The target was a KilA-N DNA-binding domain-containing protein from Bacteroidales, possibly just one domain of it. Its binding site was a long, mostly helical surface mixing nonpolar and charged side chains.

Target sequence: MELQIIQNKIFEIRGMRVMLDFDLAELYQVETKNLKRAVKRNIERFPDDFMFELTADEWEILRCNFGTSNWGGTRYMPFAFTEQGIAQLSSVLNSSLAIQVNISIIRAFVTLRKYALGYAELNQKLETFMLETNMQFNEIYQALTELASTREQDDKPRKRIGYIQNEDEEQ

The starting design was a 67-residue minibinder with two helices: NLEEEIARLESEQARVNAQIDQVFDDYAQGKISMMEAYERVLPLEEELIELEAEEIIARLKLRLQQQ

Backbone model:
Amino acid sequence: MELQIIQNKIFEIRGMRVMLDFDLAELYQVETKNLKRAVKRNIERFPDDFMFELTADEWEILRCNFGTSNWGGTRYMPFAFTEQGIAQLSSVLNSSLAIQVNISIIRAFVTLRKYALGYAELNQKLETFMLETNMQFNEIYQALTELASTREQDDKPRKRIGYIQNEDEEQ
Amino acid sequence: NLEEEIARLESEQARVNAQIDQVFDDYAQGKISMMEAYERVLPLEEELIELEAEEIIARLKLRLQQQ
């Protein structure tokens, strides 16, 4: 729920995973202008791999591909923050938010990394297993599908860690 | 045997998850920063990735052995 909401606010820009200033302001329950002011007051703590301002072209691409009507209305380009930038941002904001928001942000970034790496790791092991057993791909796929069904129907496919990923959704 | 291997892998996953929980407890108690929590959780999650992939393969082998 909250994790998936945060995950949907993570974008890849310039090869880095980032969150946008207005989404972070919403999560920390502060005004975006005050968030940006705190960053500008402490700009030496935000190198380019922590935070950057989107170009107009980058922002247009995001709005076309991922935006909703909720993304209207900003007069200037958003700041984008990497994982390191968000950690630094939380240290300069005077937010009354609970520690749980920061934990949820960490979990969201780590989970997205885990999905990408988990798929690759599993594929390598499956390829090895297919070669060792001389099994066809469709036989492996059917068995994996049955294993996923046995471990519970996963109604939150990305909440499971890794392998598309398991399984227990009974929270 | 494969059932013992699956049990071992599940036990190791529980251990790593407990370590992740401890990292977040340390963060919540103010013992470490958010950056330190993130840096400590990353390798633990990578360990989980490997263990989970190994468990899937072990369960696949077990299912095929029972056919």

All structures and binding effects here were computed and would need experimental confirmation. Each variant was made from the best design so far and compared with it, and every change refers to a binder residue.

## Variant 1: I57V

I57V was predicted to bind about as well as the starting design. In helix 2, isoleucine had rested against target K125 and L126, while the smaller valine met K125 and F129. Exchanging one nonpolar neighbor for another may have evened things out. The change was not kept.

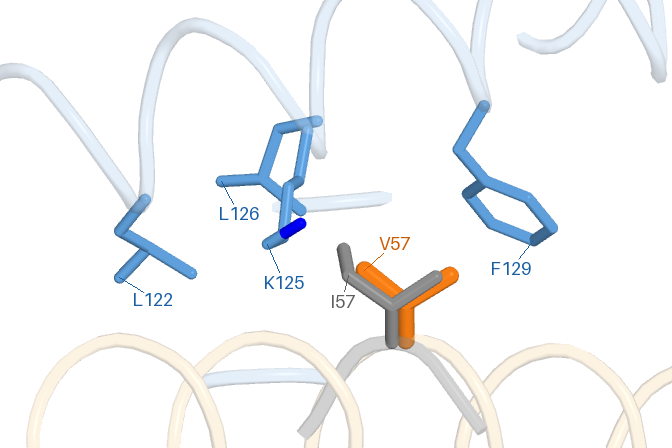
I57V near target L122, K125, L126 and F129, with the old side chain gray, the new one orange and target residues blue. Only one of the repeated predictions is pictured each time, with dashes for its possible hydrogen bonds; the text counts only contacts that most of the models share.

## Variant 2: E45L+E55P

E45L+E55P appeared to improve predicted binding. In helix 2, E45 had touched target V110 and formed a salt bridge with K114. Leucine lay against V110, R113 and K114, plausibly suiting the valine and the nonpolar stems of the basic side chains.

Proline, which usually strains a helix, gave up E55's salt bridge to target R151. Contacts also shifted elsewhere: binder M35 reached target F50, for example, while binder E46 lost its salt bridge to target R113. Neither change could be credited alone, and both were carried forward.

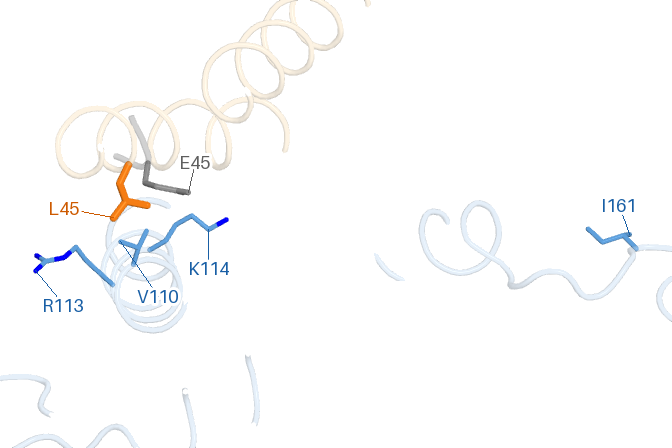
E45L beside target V110, R113 and K114.

## Variant 3: F24Y+E50L

The computed outcome of F24Y+E50L was strongly negative for binding. F24, in helix 1, had nestled against target I103, I106 and R107, where an added hydroxyl might be hard to accommodate. In helix 2, leucine removed E50's salt bridge to target K125, along with its likely repulsion from E121. The variant could not be placed reliably on the target, leaving the cause uncertain, and was dropped.

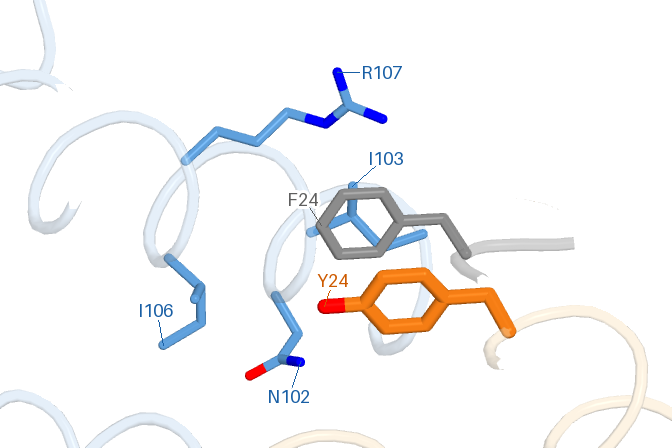
F24Y among target N102, I103, I106 and R107.

## Variant 4: E54D

E54D and the best design so far were expected to bind about equally. The shorter aspartate in helix 2 preserved the salt bridge to target K125 but lost glutamate's packing against it, and binder Y38 slipped away from target I106. Keeping the charge was apparently enough. E54 stayed in place.

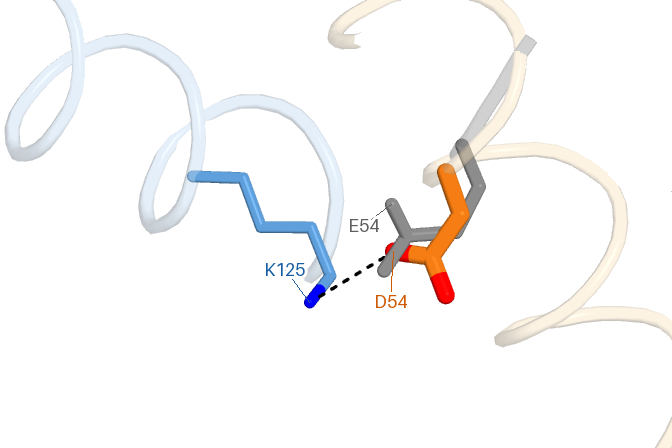
E54D next to target K125.

## Variant 5: F24I+Y38S+A53R

F24I+Y38S+A53R appeared to impair modelled binding severely and gave no dependable complex. It removed the aromatic rings of both F24 and Y38, the latter a helix 2 residue that had hydrogen-bonded to target E83 and touched Q84 and I106. It also put a long, positive arginine where A53 had fitted against target L122 and K125. Lost packing, crowding or repulsion could each have contributed. The variant was rejected.

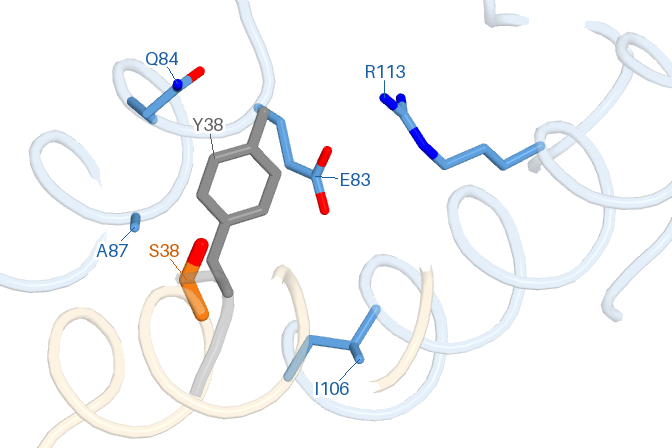
Y38S with target E83, Q84, A87, I106 and R113.

## Variant 6: Y38I+L60M+R63M

For Y38I+L60M+R63M, the computed effect on binding was a large loss. Isoleucine could not supply Y38's hydrogen bond to target E83. Farther along helix 2, flexible methionines replaced L60, which had sat among target F129, A143, L144 and L147, and R63, which had paired with target E146. With no trustworthy arrangement to inspect, these effects could not be separated, and none of the changes was kept.

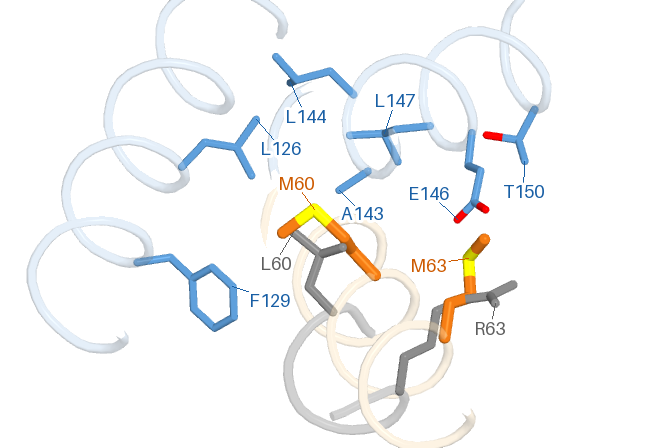
L60M and R63M near target F129, A143, L144, E146 and L147.

## Variant 7: Y38H

Y38H was predicted to bind more weakly than the best design so far. Histidine retained the hydrogen bond to target E83 but lost tyrosine's contacts with Q84 and I106, while binder M34 traded target I103 for I86. This single change suggested that the hydrogen bond was not sufficient, and that the larger ring's packing mattered too. Tyrosine was retained.

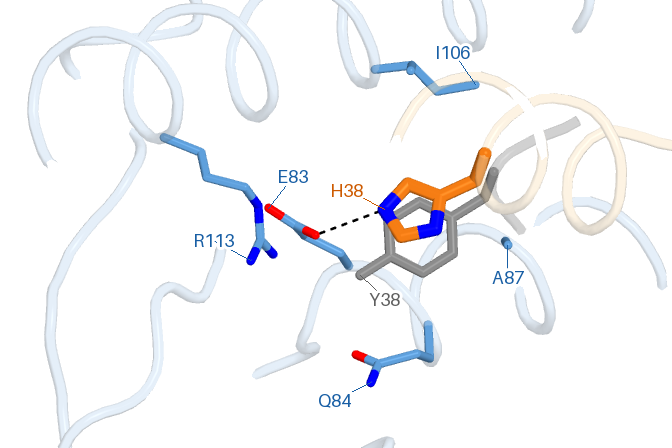
Y38H facing target E83, Q84, A87, I106 and R113.

## Variant 8: Y27W+I57W

Y27W+I57W appeared to weaken predicted binding greatly. Y27, in helix 1, had lain against target I99, N102 and I103 and hydrogen-bonded to N102, while I57 had met target K125 and L126. Tryptophan may have been too bulky at either position, although no credible binding geometry emerged to show this. Both changes were discarded.

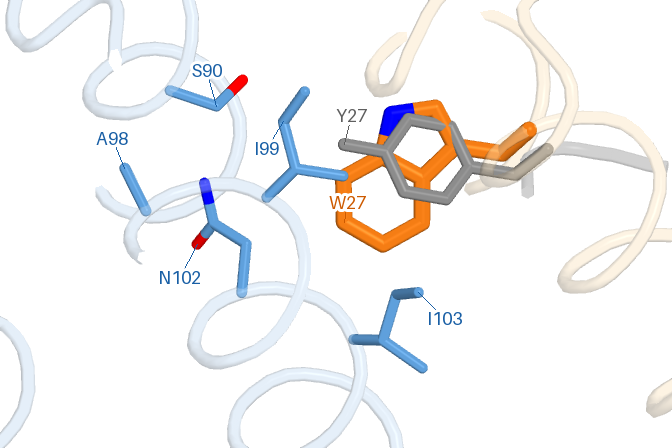
Y27W near target I99, N102 and I103.

## Variant 9: M34P+I49V+E52K

The computed result for M34P+I49V+E52K, all in helix 2, was sharply unfavorable for binding. Proline could not match the reach of M34 across target A87, S90, N102, I103 and I106. Valine shortened the side chain lying along target K114, L117 and E121, and E52K turned a salt-bridge partner of K114 into a like charge. Any of these might explain why the variant found no convincing placement. It was set aside.

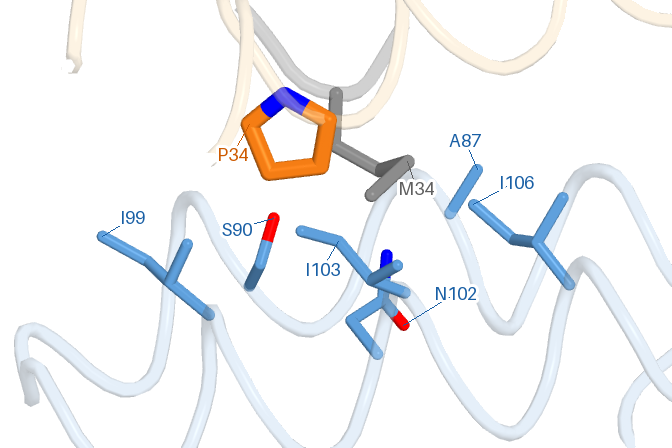
M34P amid target A87, S90, N102, I103 and I106.

## Variant 10: M34K+M35D+R59Y

M34K+M35D+R59Y was expected to bind far more weakly than the best design so far. Charges replaced both M34 and its neighbor M35, which had contacted target F50, Q84, A87 and Q88. Burying charged groups is costly, making this a plausible cause, but tyrosine also replaced R59 beside target L147, and the modelled complex was too uncertain to assign blame. The variant was not adopted.

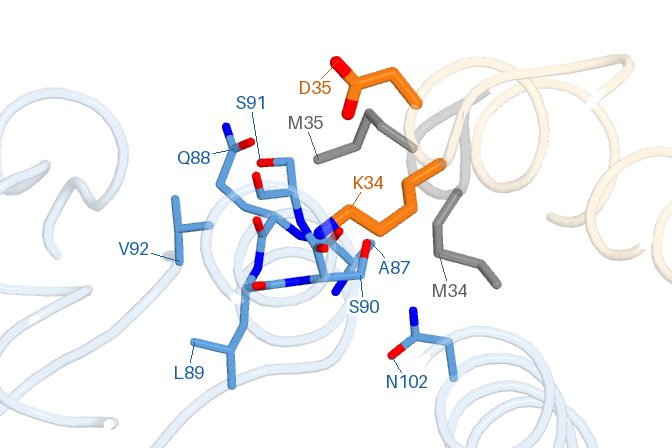
M34K and M35D near target A87, Q88, S90 and N102, with the variant overlaid on the earlier design's pose.

## Variant 11: Y27K+Y38M+L42W

Y27K+Y38M+L42W appeared to cause a steep fall in predicted binding. It removed the tyrosines that had hydrogen-bonded to target N102 and E83, and put a bulky tryptophan where L42, in helix 2, had leaned on target R113. Losing both rings may have loosened this end of the interface, though the new contacts could not be determined. The changes were dropped.

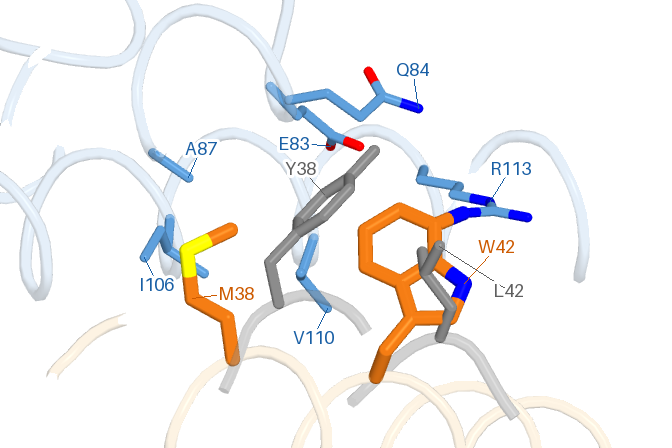
Y38M and L42W near target E83, Q84, I106, V110 and R113.

## Variant 12: L60F

Computed binding fell markedly with L60F. Leucine had fitted among target F129, A143, L144 and L147, whereas phenylalanine touched only F129. Binder I57 gained target L122, but binder L64 and M34 lost target T133 and I103, respectively. Since both side chains are nonpolar, the likely problem was shape, with the rigid ring fitting the pocket poorly. Leucine stayed.

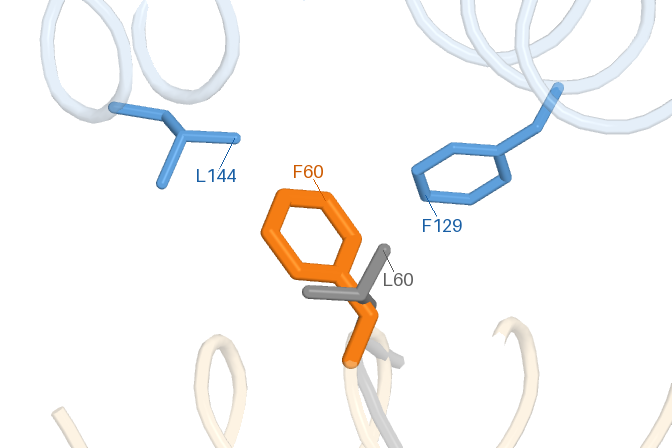
L60F with target F129 and L144, the old binder superimposed on the new pose.

## Variant 13: I20Q+R59V

I20Q+R59V was predicted to bind much less tightly than the best design so far. I20, in helix 1, had only grazed target R107, and glutamine instead hydrogen-bonded to target S90. Valine, in helix 2, lost R59's contact with target L147. The binder also sat differently on the target, so the new hydrogen bond may have reflected a poorer overall fit. The pair was rejected.

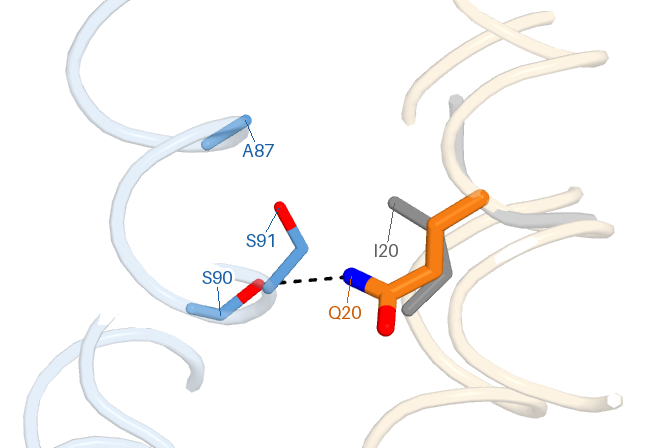
I20Q near target A87, S90 and S91, the old binder superimposed on the new pose.

## Variant 14: D21Q+L42A+L64K

D21Q+L42A+L64K appeared to damage modelled binding substantially. Neutral glutamine lost the salt bridge from D21, in helix 1, to target R107. Alanine at 42 touched target V110 instead of R113. L64, near the end of helix 2, had covered target F129, T133 and M135, but lysine reached only M135. Losses at both ends of the interface may have added up, and the variant was not kept.

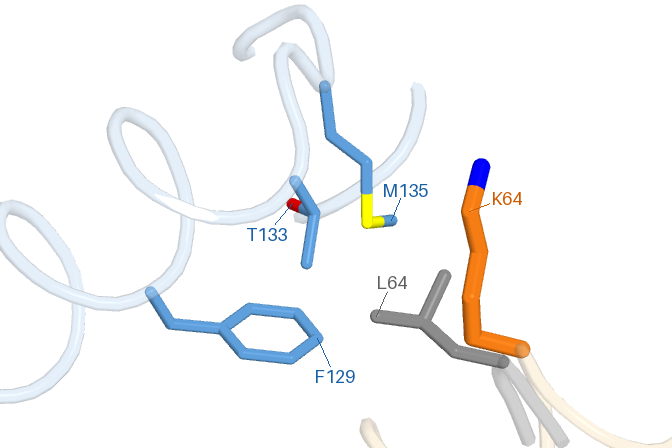
L64K beside target F129, T133 and M135.

## Variant 15: P43K

The computed outcome of P43K was positive for binding. Neither residue made lasting contact with the target, and binder I49 lost its contact with target K114, so the contacts did not explain the gain. Replacing a proline within helix 2 restores a backbone hydrogen-bond donor and may have steadied the helix. P43K was carried forward.

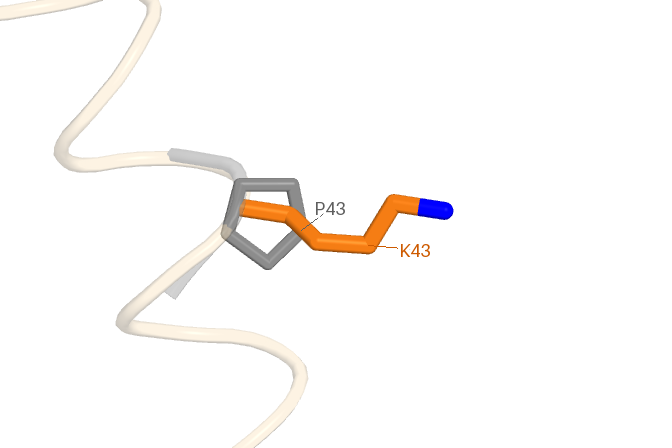
P43K, with no target residue close enough to be drawn.

## Variant 16: V23A+E50K+E54D

V23A+E50K+E54D was predicted to bind more tightly than the best design so far. Position 23, in helix 1, made no persistent target contact before or after. E50K gave up a salt bridge to target K125 but removed a negative charge near target E121, which the lysine only brushed. D54 maintained its position's salt bridge to K125.

Relief of repulsion was a plausible explanation, especially as E54D alone had made little difference earlier, but neither E50K nor V23A was tested separately. All three changes were kept.

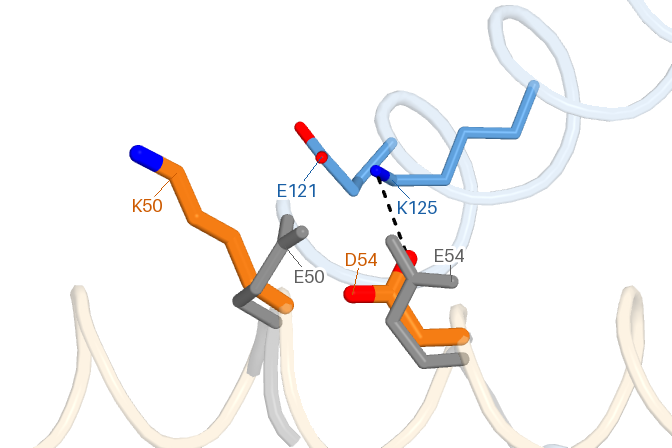
E54D and E50K near target E121 and K125.

## The resulting design

The best design overall carried V23A+P43K+E45L+E50K+E54D+E55P. It was predicted to bind far better than the starting design, with a confidently modelled interface.

Final sequence: NLEEEIARLESEQARVNAQIDQAFDDYAQGKISMMEAYERVLKLLEELIKLEADPIIARLKLRLQQQ

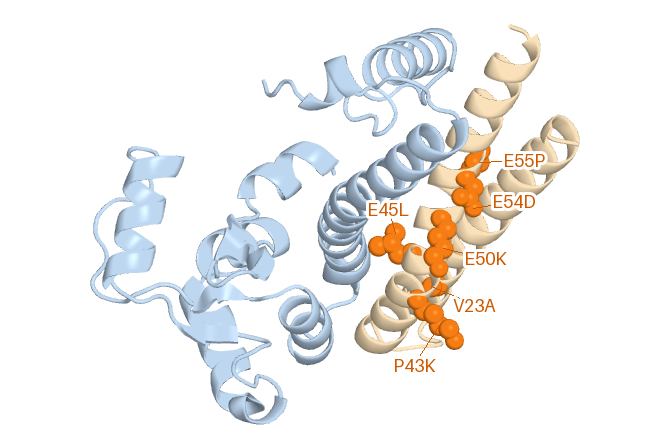
The final complex, with the target pale blue, the binder pale orange and side chains that differ from the start as orange spheres.

## What the predictions favored

At one end of the site, the predictions favored aromatic binder residues F24 and Y27 and methionines M34 and M35 over the surface around target A87, I103 and I106, although these were only changed in combinations. Single changes gave firmer evidence for tyrosine at binder position 38, combining packing with a hydrogen bond to target E83, and for leucine at 60, fitting among target F129, A143, L144 and L147.

The favored design also placed nonpolar L45, I49, A53, I57 and L64 along the target from V110 to M135. Binder D21, E52, D54 and R63 offered opposite charges to target R107, K114, K125 and E146, respectively. Valine was tolerated at 57, as was either acid at 54.

The predictions argued against a smaller ring at binder position 38, an aromatic ring at 60 and proline at 43. More tentatively, they discouraged charges in place of M34, M35 or L64, tryptophans along the interface, and an acid facing target E121.